A minibinder for a DUF2087 protein

The target was a DUF2087 domain-containing protein from Microbacterium.

Target sequence: MSENSWRGIVAALADDRAREVYAHLVLGDSIDMALAPLSPGRRRRVLDTLQSARLVAPIDGGWRVEAEVFRSALAAVPSAVRPAGVDRFFANGRLTVYPSRAADREAVLAHIAERLMTPGRTVTETEVTEKLAVMVDDPVSMRRHLVDAGLLVRSRDGRVYRLAP

Starting binder sequence: MKYTMTLEHFKNDGRIVYLAVTKDDDGYEYYINLGSDESFAKDFAKEFQKALDDGGVIKSPEQMYEFASKYFDEH

Predicted structure:
């Protein structure tokens, strides 16, 4: 089983027609009914997609679900040392690009805030800007983003900053 | 959004799998399973690349999958 097998499986089932045919086979329903609305060419491609992903295998008189494919695909993936999520936006501890998607921006901001300072400690504007400059190219803009997101709080007198509770 | 596509393949217990692998500017990857037929996969990749290069045709991941579904229906 290739370490890339999960990509084949997910991509096969992302096709609505392949997913519907697969579901019929899993439930023991008629494959003829599932294939009926499809052209002969499309039927061939759906079955090739499912077979290539090892979701199904041909047998005498039909098709069989390969029930162990998911466990085999998981076993073929190397253990992760750390999540690939937000880390894909960093190189050598520095932000390489500010993401275009809101959920990714939220994750990047949380990641930076988490590494910025000890909870409960207050720092000056100069200190927070210097700490951010280690991680980002534009620490002034990043400080504003952190405040706007509610992750960093400016004191009422405007002199110091702290992590939000 | 800018998309970069490659046609990839690997063997899965002696069976070849062709994938169209598309990356966006944020580094997300999108996969289309093209099955085991090399000529079909190469023909798809050529037309898919043209659609990706035309900024008015594929503007979202949903439209990538819609393109693929239509292509599979027609070929």
């Amino acid at each position: 089983m290739s370490e890339n097998s999960w990509r084949g499986i997910v991509a096969a089932l992302a096709d609505d027609r392949a997913r519907e045919v697969y579901a019929h086979l899993v439930l023991g329903d008629s494959i003829d009914m599932a294939l009926a609305p499809l052209s002969p060419g499309r039927r061939r491609r759906v079955l090739d997609t499912l077979q290539s992903a090892r979701l199904v295998a041909p047998i005498d008189g039909g098709w069989r679900v390969e029930a162990e494919v998911f466990r085999s695909a998981l076993a073929a993936v190397p253990s992760a040392v750390r999540p690939a999520g937000v880390d894909r936006f960093f190189a050598n501890g520095r932000l390489t690009v500010y993401p275009s998607r809101a959920a990714d921006r939220e994750a990047v901001l949380a990641h930076i805030a988490e590494r910025l300072m000890t909870p409960g400690r207050t720092v000056t504007e100069t200190e927070v800007t210097e700490k951010l400059a280690v991680m980002v190219d534009d620490p002034v803009s990043m400080r504003r983003h952190l405040v706007d997101a509610g992750l960093l709080v400016r004191s009422r007198d405007g002199r110091v900053y702290r992590l939000a509770p | 959004m800018k998309y970069t596509m490659t046609l990839e393949h690997f063997k899965n217990d002696g069976r070849i799998v062709y994938l169209a692998v598309t990356k966006d500017d944020d580094g997300y990857e999108y996969y289309i399973n093209l099955g085991s037929d090399e000529s079909f996969a190469k023909d798809f990749a050529k037309e898919f690349q043209k659609a990706l290069d035309d900024g008015g045709v594929i503007k979202s991941p949903e439209q990538m999958y819609e393109f693929a579904s239509k292509y599979f229906d027609e070929h």

All structures and binding effects described here were computed, and only experiments could confirm them.

The first round gave the binder leucine in place of Lys11, which grazed the target's Ser2, and isoleucine in place of Asp13, a loop residue that hydrogen-bonded to the target's Met1 backbone and formed a salt bridge with its Arg54. Predicted affinity was lower, so the starting sequence remained the working design. Leu11 stayed marginal, while Ile13 lay against Met1 and Arg54 and bonded to the arginine through its backbone. The lost charge pair was the likelier cause, though the swaps were not separated.

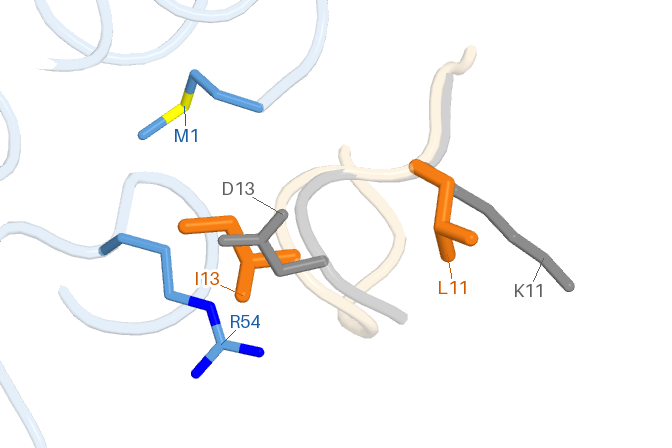
Isoleucine in place of Asp13 and leucine in place of Lys11, with old side chains in gray, new ones in orange, and target residues Met1 and Arg54 in blue. In every panel, a dashed line is a polar contact in that particular model; only those that persist from model to model count as bonds in the text.

Round two put lysine in place of the same Asp13 and histidine in place of Phe72, which rested on the target's Arg42 from the binder's second helix. The pair lowered predicted affinity and was dropped. His72 kept the contact with Arg42, but Lys13 brought a positive charge up to the target's Arg54. Turning attraction into repulsion probably hurt, although the histidine may have shared the blame.

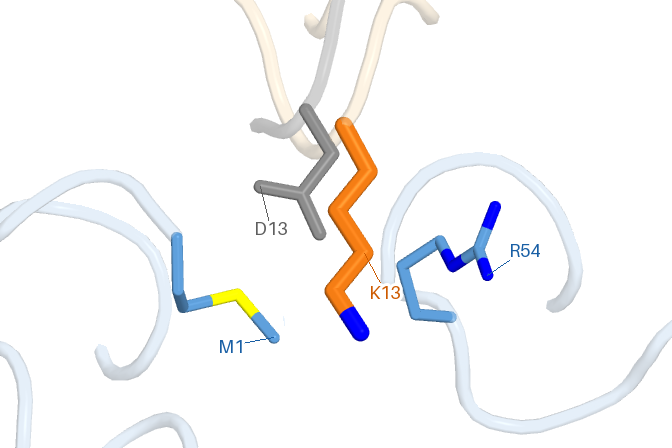
Lysine in place of Asp13, beside target residues Met1 and Arg54.

In round three, phenylalanine took the place of Arg15, on the binder's second strand, where the arginine touched the target's Gln51 and sat near its Arg54. Predicted affinity was higher, and the swap entered the working design. The ring lay against Gln51, Ser52 and Arg54 of the target. It probably helped both by removing repulsion between arginines and by offering a flat face, against which arginine packs well.

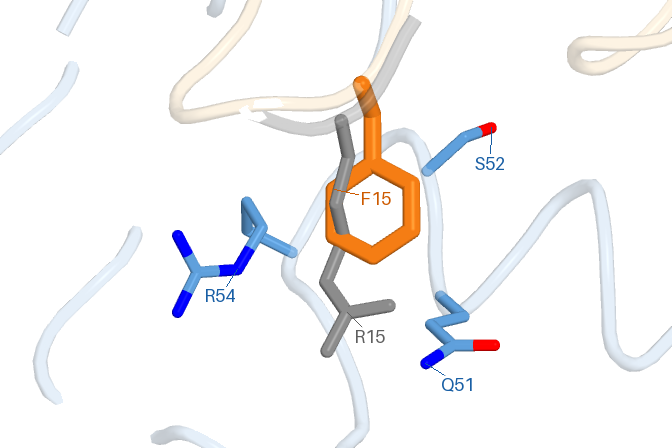
Phenylalanine in place of Arg15, with target residues Gln51, Ser52 and Arg54.

Round four tried valine in place of Asn12, a first-strand residue hydrogen-bonded to the target's Ser5 and the backbone of its Ser52. The variant came out lower in predicted affinity and was set aside. Val12 touched the target's Met1, Ser5 and Arg54, but its side chain could form no hydrogen bonds, and the binder's Asp13 also lost its bond to Met1. Nonpolar contact was apparently a poor substitute for the amide's directed bonds.

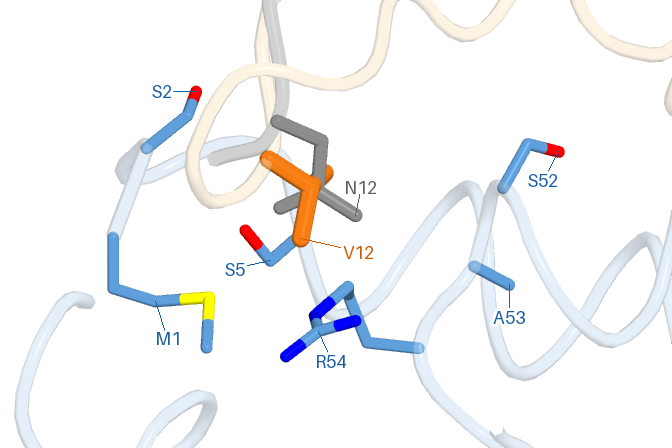
Valine in place of Asn12, among target residues including Met1, Ser5, Ser52 and Arg54.

Round five combined phenylalanine in place of Asp37, glutamate in place of Phe40, and lysine in place of Phe72. The loop aspartate had only brushed the target's Asp48, while the helical residues Phe40 and Phe72 leaned on its Arg45 and Arg42, respectively. With predicted affinity higher, all three swaps were kept. Phe37 settled against Asp48, and Glu40 formed a salt bridge with the target's Arg44, despite lying near Asp48 too. Lys72 ran alongside Arg42 and Arg45 and paired with the target's Asp15. Better charge matching was a plausible reason, but no single swap could be credited.

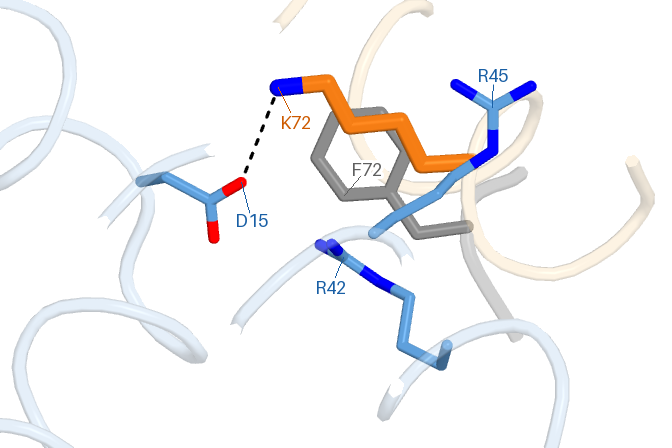
Lysine in place of Phe72, with target residues Asp15, Arg42 and Arg45.

Round six placed serine at the position of Gln63, a second-helix residue with no lasting target contact. Predicted affinity was essentially unchanged, and the glutamine stayed. Serine did not engage the target either, which presumably explained the indifference.

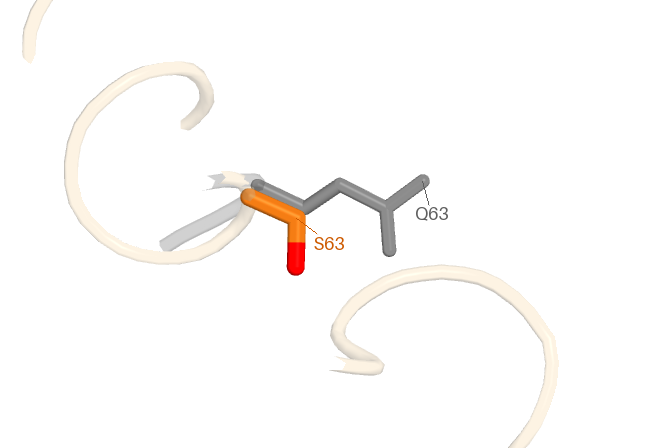
Serine in place of Gln63, with no target residue near enough to draw.

For round seven, the binder received tyrosine in place of Phe37, the loop residue resting on the target's Asp48. There was no appreciable change in predicted affinity, and phenylalanine was retained. Tyrosine met Asp48 in the same way, suggesting that either ring served and the hydroxyl added little.

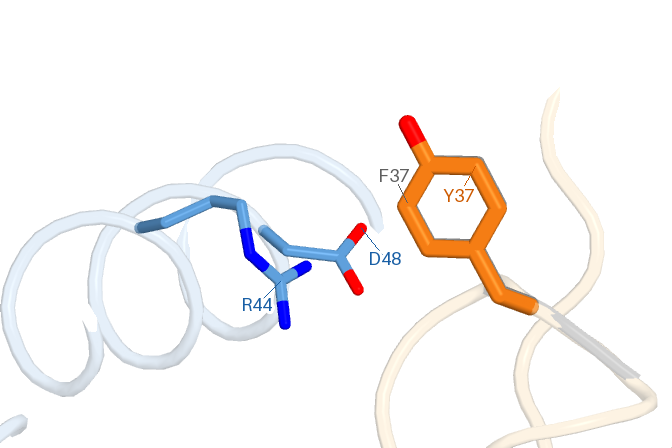
Tyrosine in place of Phe37, near target residues Arg44 and Asp48.

Round eight paired leucine in place of Phe10 with isoleucine in place of Asp24. The first-strand phenylalanine covered the target's Ser2, Asn4 and Ser5, and the second-strand aspartate formed a salt bridge with its Arg101. Predicted affinity was lower, and neither swap survived. Leu10 reached only Asn4, Ile24 had no steady partner, and the binder's Glu8 lost its salt bridge to the target's Arg7. Hydrogen bonds around the binder's Asn12 and Asp13 also shifted. Reduced coverage, lost charge pairs or both could have been responsible.

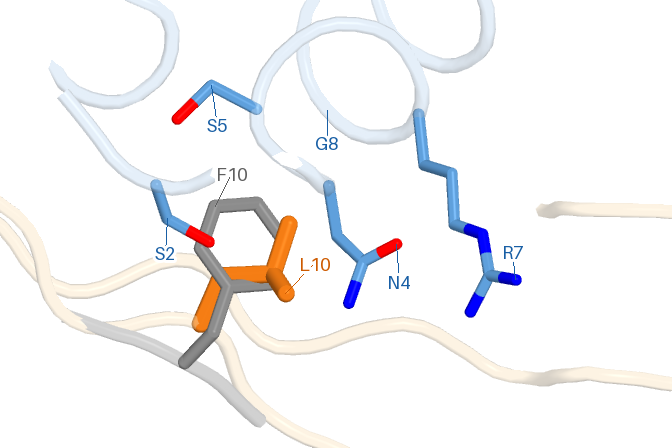
Leucine in place of Phe10, with target residues Ser2, Asn4, Ser5, Arg7 and Gly8.

In round nine, tyrosine went in place of Phe15, which lay against the target's Gln51, Ser52 and Arg54, and tryptophan in place of Gly27, whose third-strand backbone bonded to the target's Arg88. Predicted affinity was far lower, and the variant was discarded. The complex could not be modelled reliably, leaving no contacts to explain the result. Glycine often occupies tight spaces or unusual backbone angles that tryptophan cannot, but the added hydroxyl at position 15 could not be ruled out.

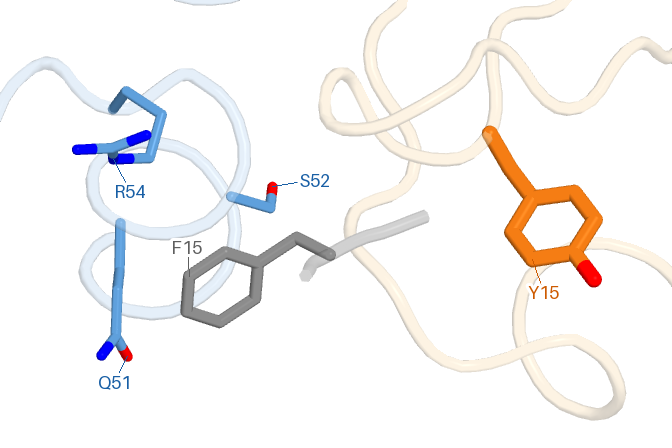
Tyrosine in place of Phe15, laid onto the earlier design's pose beside target residues Gln51, Ser52 and Arg54.

Round ten brought glutamine in place of Glu8, threonine in place of Asp25, and serine in place of Asn33. Glu8 had paired with the target's Arg7, and the loop residue Asp25 had no regular partner. Asn33, on the third strand, bonded to the target's Gly8 backbone and touched its Ala11, Ala12 and Thr49. Predicted affinity held about level, and the working design stayed as it was. Gln8 only grazed Arg7, Thr25 remained free, and Ser33 kept just Ala11, while the binder's Asp24 and Asp26 lost their salt bridges to the target's Arg101. The contacts did not explain why these losses cost so little.

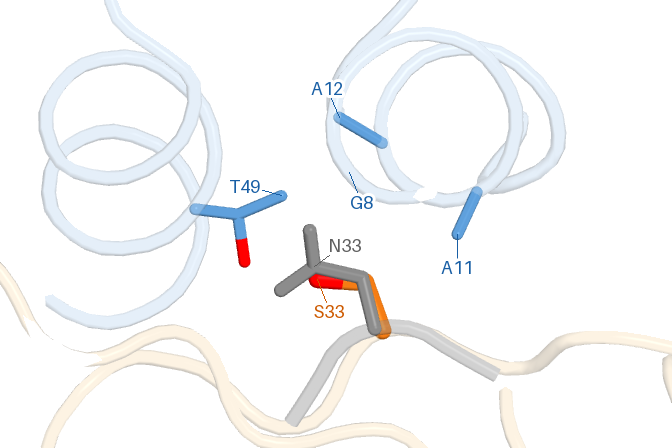
Serine in place of Asn33, facing target residues Gly8, Ala11, Ala12 and Thr49.

Round eleven introduced aspartate in place of both Asn12, the partner of the target's Ser5 and Ser52, and Glu29, a third-strand residue that skimmed its Arg7. The result was a lower predicted affinity, and both swaps were rejected. Asp12 kept the bond to Ser5, added one to the target's Ser2 backbone and paired with its Arg54, but let go of Ser52. Asp29 made no steady contact. Valine at position 12 had also given up the Ser52 bond, hinting that asparagine was valuable as a hydrogen-bond donor, a role that charged aspartate cannot fill.

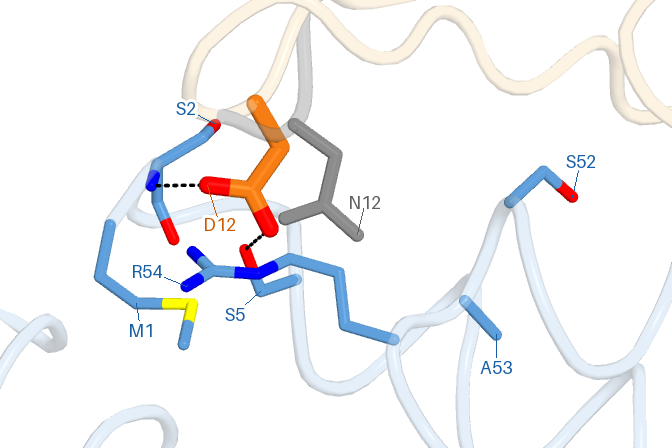
Aspartate in place of Asn12, among target residues including Ser2, Ser5, Ser52 and Arg54.

Round twelve set serine in place of Asp26 and histidine in place of Asn33. The loop aspartate touched the target's Phe89 and Pro99, bonded to its Ser100 and paired with its Arg101, but lay near its acidic Asp104. The asparagine faced the target's Gly8, Ala11, Ala12 and Thr49. Predicted affinity moved higher, and both swaps joined the working design. His33 covered the same patch without the hydrogen bond to Gly8. Ser26 disengaged, and the binder's Asp24 and Tyr28 also lost contact with Arg101. A ring may have suited the patch of small residues, or removing the charge near Asp104 may have helped; the effects were not separable.

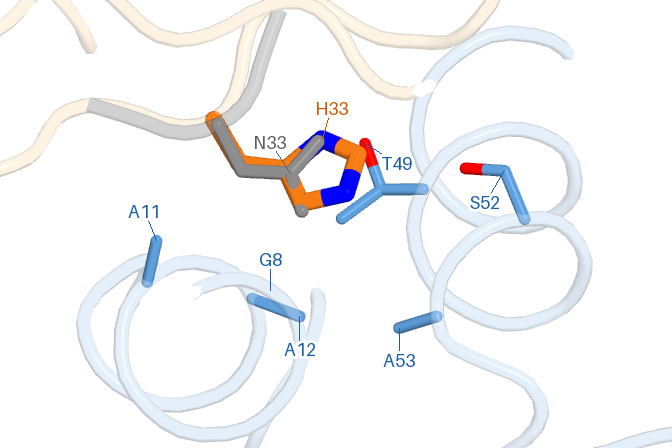
Histidine in place of Asn33, with target residues including Gly8, Ala11, Ala12 and Thr49.

Round thirteen repeated serine in place of Gln63, which still made no steady contact with the target. Once more predicted affinity hardly moved, and the swap was not adopted. The serine likewise found no partner, consistent with a position outside the interface.

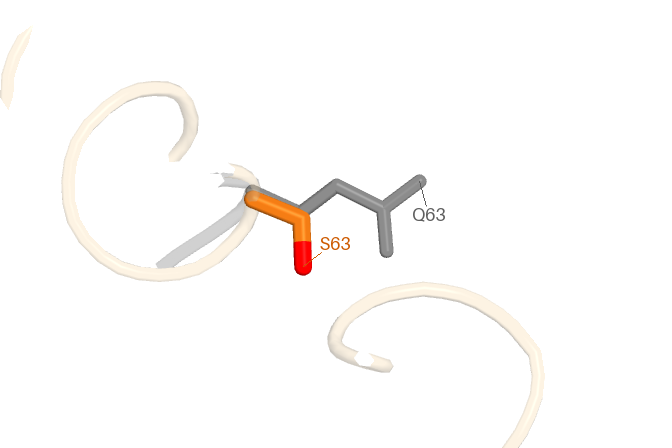
Serine in place of Gln63, with no target residue within drawing range.

In round fourteen, tryptophan stood in place of Asp73, a second-helix residue that formed salt bridges with the target's Arg17 and Arg42. This swap left predicted affinity far lower and was abandoned. Trp73 lay on the target's Arg45 instead, and the binder's neighboring Lys72 lost hold of the target's Asp15 and Arg42. New polar contacts elsewhere did not compensate. The aspartate appeared to anchor a network of charges that a large neutral ring could not maintain.

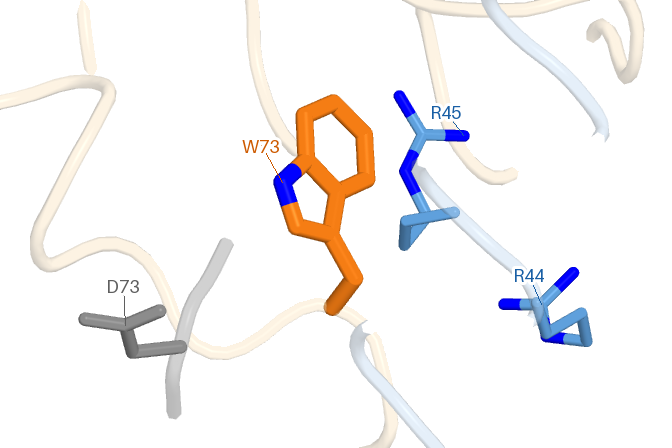
Tryptophan in place of Asp73, with the old binder laid onto the new pose near target residues Arg44 and Arg45.

Round fifteen tested alanine in place of Lys11, glutamate in place of Asp13, and threonine in place of Val17. Lys11 brushed the target's Ser2, Asp13 held its Met1 and Arg54, and Val17, on the second strand, rested against its Ser52. Predicted affinity was lower, so none was kept. Ala11 stayed peripheral, Glu13 preserved the hydrogen bond and salt bridge, and Thr17 bonded to Ser52. However, the binder's Asn12 and Phe15 both lost Ser52, and its Asp73 parted from the target's Arg17. Disturbance around Ser52 was a possible cause, though not traceable to one swap.

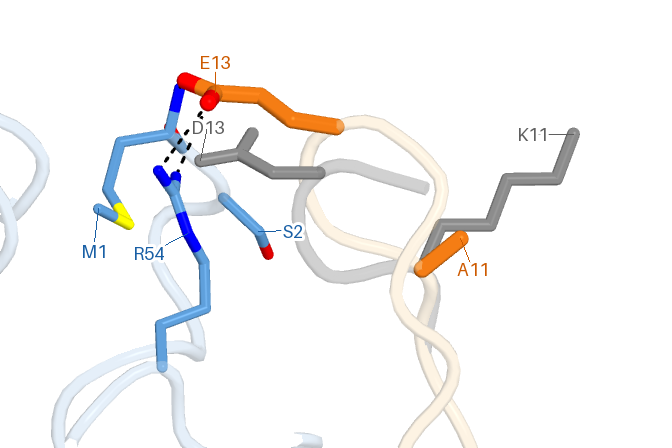
Glutamate in place of Asp13 and alanine in place of Lys11, near target residues Met1, Ser2 and Arg54.

Round sixteen put threonine in place of both Ile16 and Ile32, strand residues without lasting target contacts. Predicted affinity stayed much the same, and the isoleucines remained. Thr16 touched nothing steadily and Thr32 just reached the target's Ala11. Small gains and losses elsewhere may have cancelled out.

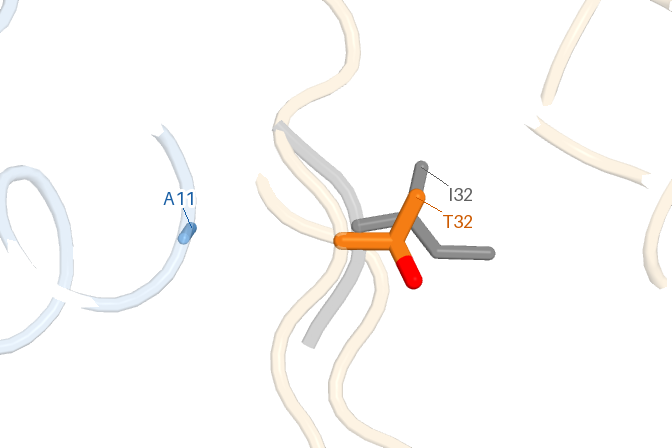
Threonine in place of Ile32, beside target residue Ala11.

Round seventeen tried leucine in place of Phe10 on its own, where the ring now covered the target's Asn4 and Ser5. Far lower predicted affinity followed, and phenylalanine was kept. As in round eight, leucine reached only Asn4. The broad ring probably fitted the start of this target helix better than a branched chain, although the modest change in contacts did not fully explain so large a loss.

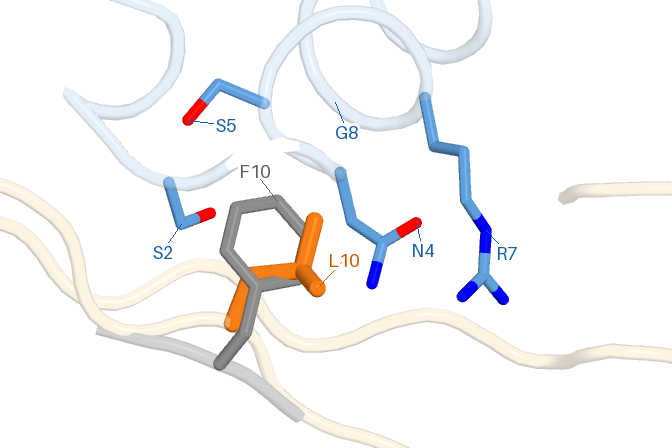
Leucine in place of Phe10, alongside target residues Ser2, Asn4, Ser5, Arg7 and Gly8.

Round eighteen combined glutamate in place of Asp13, the partner of the target's Met1 and Arg54, with serine in place of Leu19, which pressed on the target's Arg7 from the second strand. Predicted affinity was much lower, and the working design stood. Glu13 kept the salt bridge but not the hydrogen bond to Met1. Ser19 fell short of Arg7, and the binder's Glu8 lost that arginine too. Removing nonpolar support from Arg7 was a reasonable explanation, but Glu13 had also been present in the setback of round fifteen.

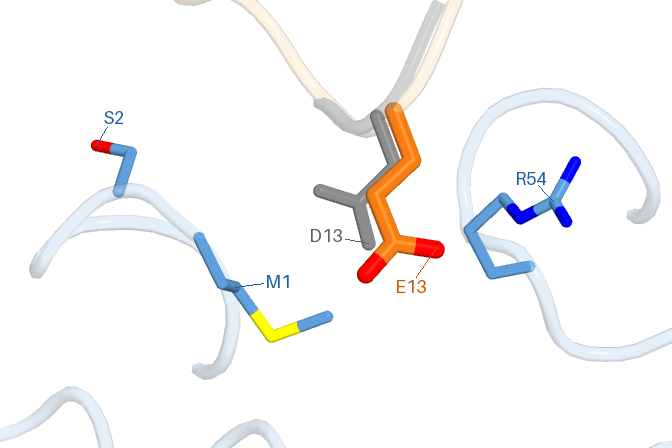
Glutamate in place of Asp13, with target residues Met1, Ser2 and Arg54.

In round nineteen, glutamate took the place of Lys72, which paired with the target's Asp15 and lay along its Arg42 and Arg45. The charge reversal drove predicted affinity far lower and was not retained. Glu72 still touched both arginines and even formed a salt bridge with Arg45, but the link to Asp15 was gone. Despite the surrounding arginines, this position seemed to be governed by the target's aspartate, with which neither phenylalanine nor histidine had paired.

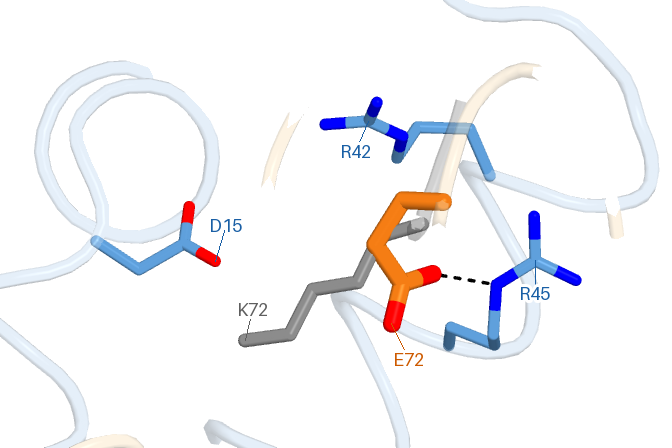
Glutamate in place of Lys72, with target residues Asp15, Arg42 and Arg45.

The best design overall was the working design reached in round twelve, carrying Phe15, Ser26, His33, Phe37, Glu40 and Lys72. Its predicted affinity was far higher than that of the starting binder, and its interface was modelled with confidence.

Final binder sequence: MKYTMTLEHFKNDGFIVYLAVTKDDSGYEYYIHLGSFESEAKDFAKEFQKALDDGGVIKSPEQMYEFASKYKDEH

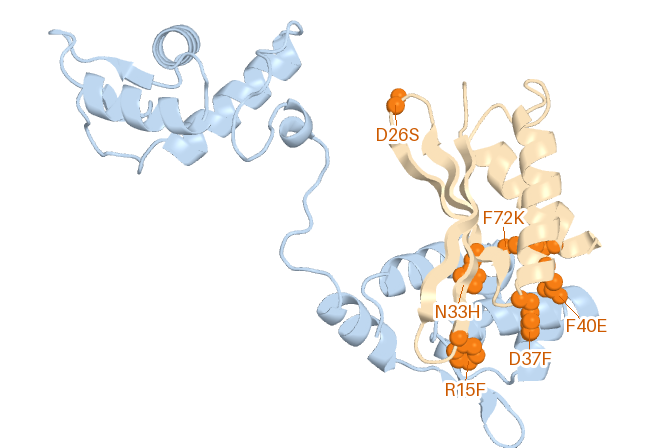
The whole final complex, with the target in pale blue, the binder in pale orange, and side chains that differ from the start as orange spheres.

The predictions favored a binder that matched this target's charges partner by partner. The clearest evidence, from single swaps, was for a positive side chain at binder position 72, facing the target's Asp15, next to an aspartate at 73, facing its Arg17 and Arg42. Single swaps also supported phenylalanine at binder position 10, over the target's Asn4 and Ser5, phenylalanine at 15, against its Gln51, Ser52 and Arg54, and asparagine at 12, bonded to its Ser5 and Ser52.

Less directly, combined swaps favored aspartate at binder position 13 beside the target's Arg54, nonpolar side chains at 17 and 19, histidine at 33 together with serine at 26, and glutamate at 40. Either phenylalanine or tyrosine served at 37, and positions 16, 32 and 63 tolerated the small polar residues tried. The predictions argued against positive charge near the target's Arg54, leucine at binder position 10, loss of the amide at 12, an acid at 72, a bulky neutral ring at 73, and the combination of tyrosine at 15 with tryptophan at 27. A new salt bridge or hydrogen bond was no guarantee of higher predicted affinity when it came at the expense of an existing one.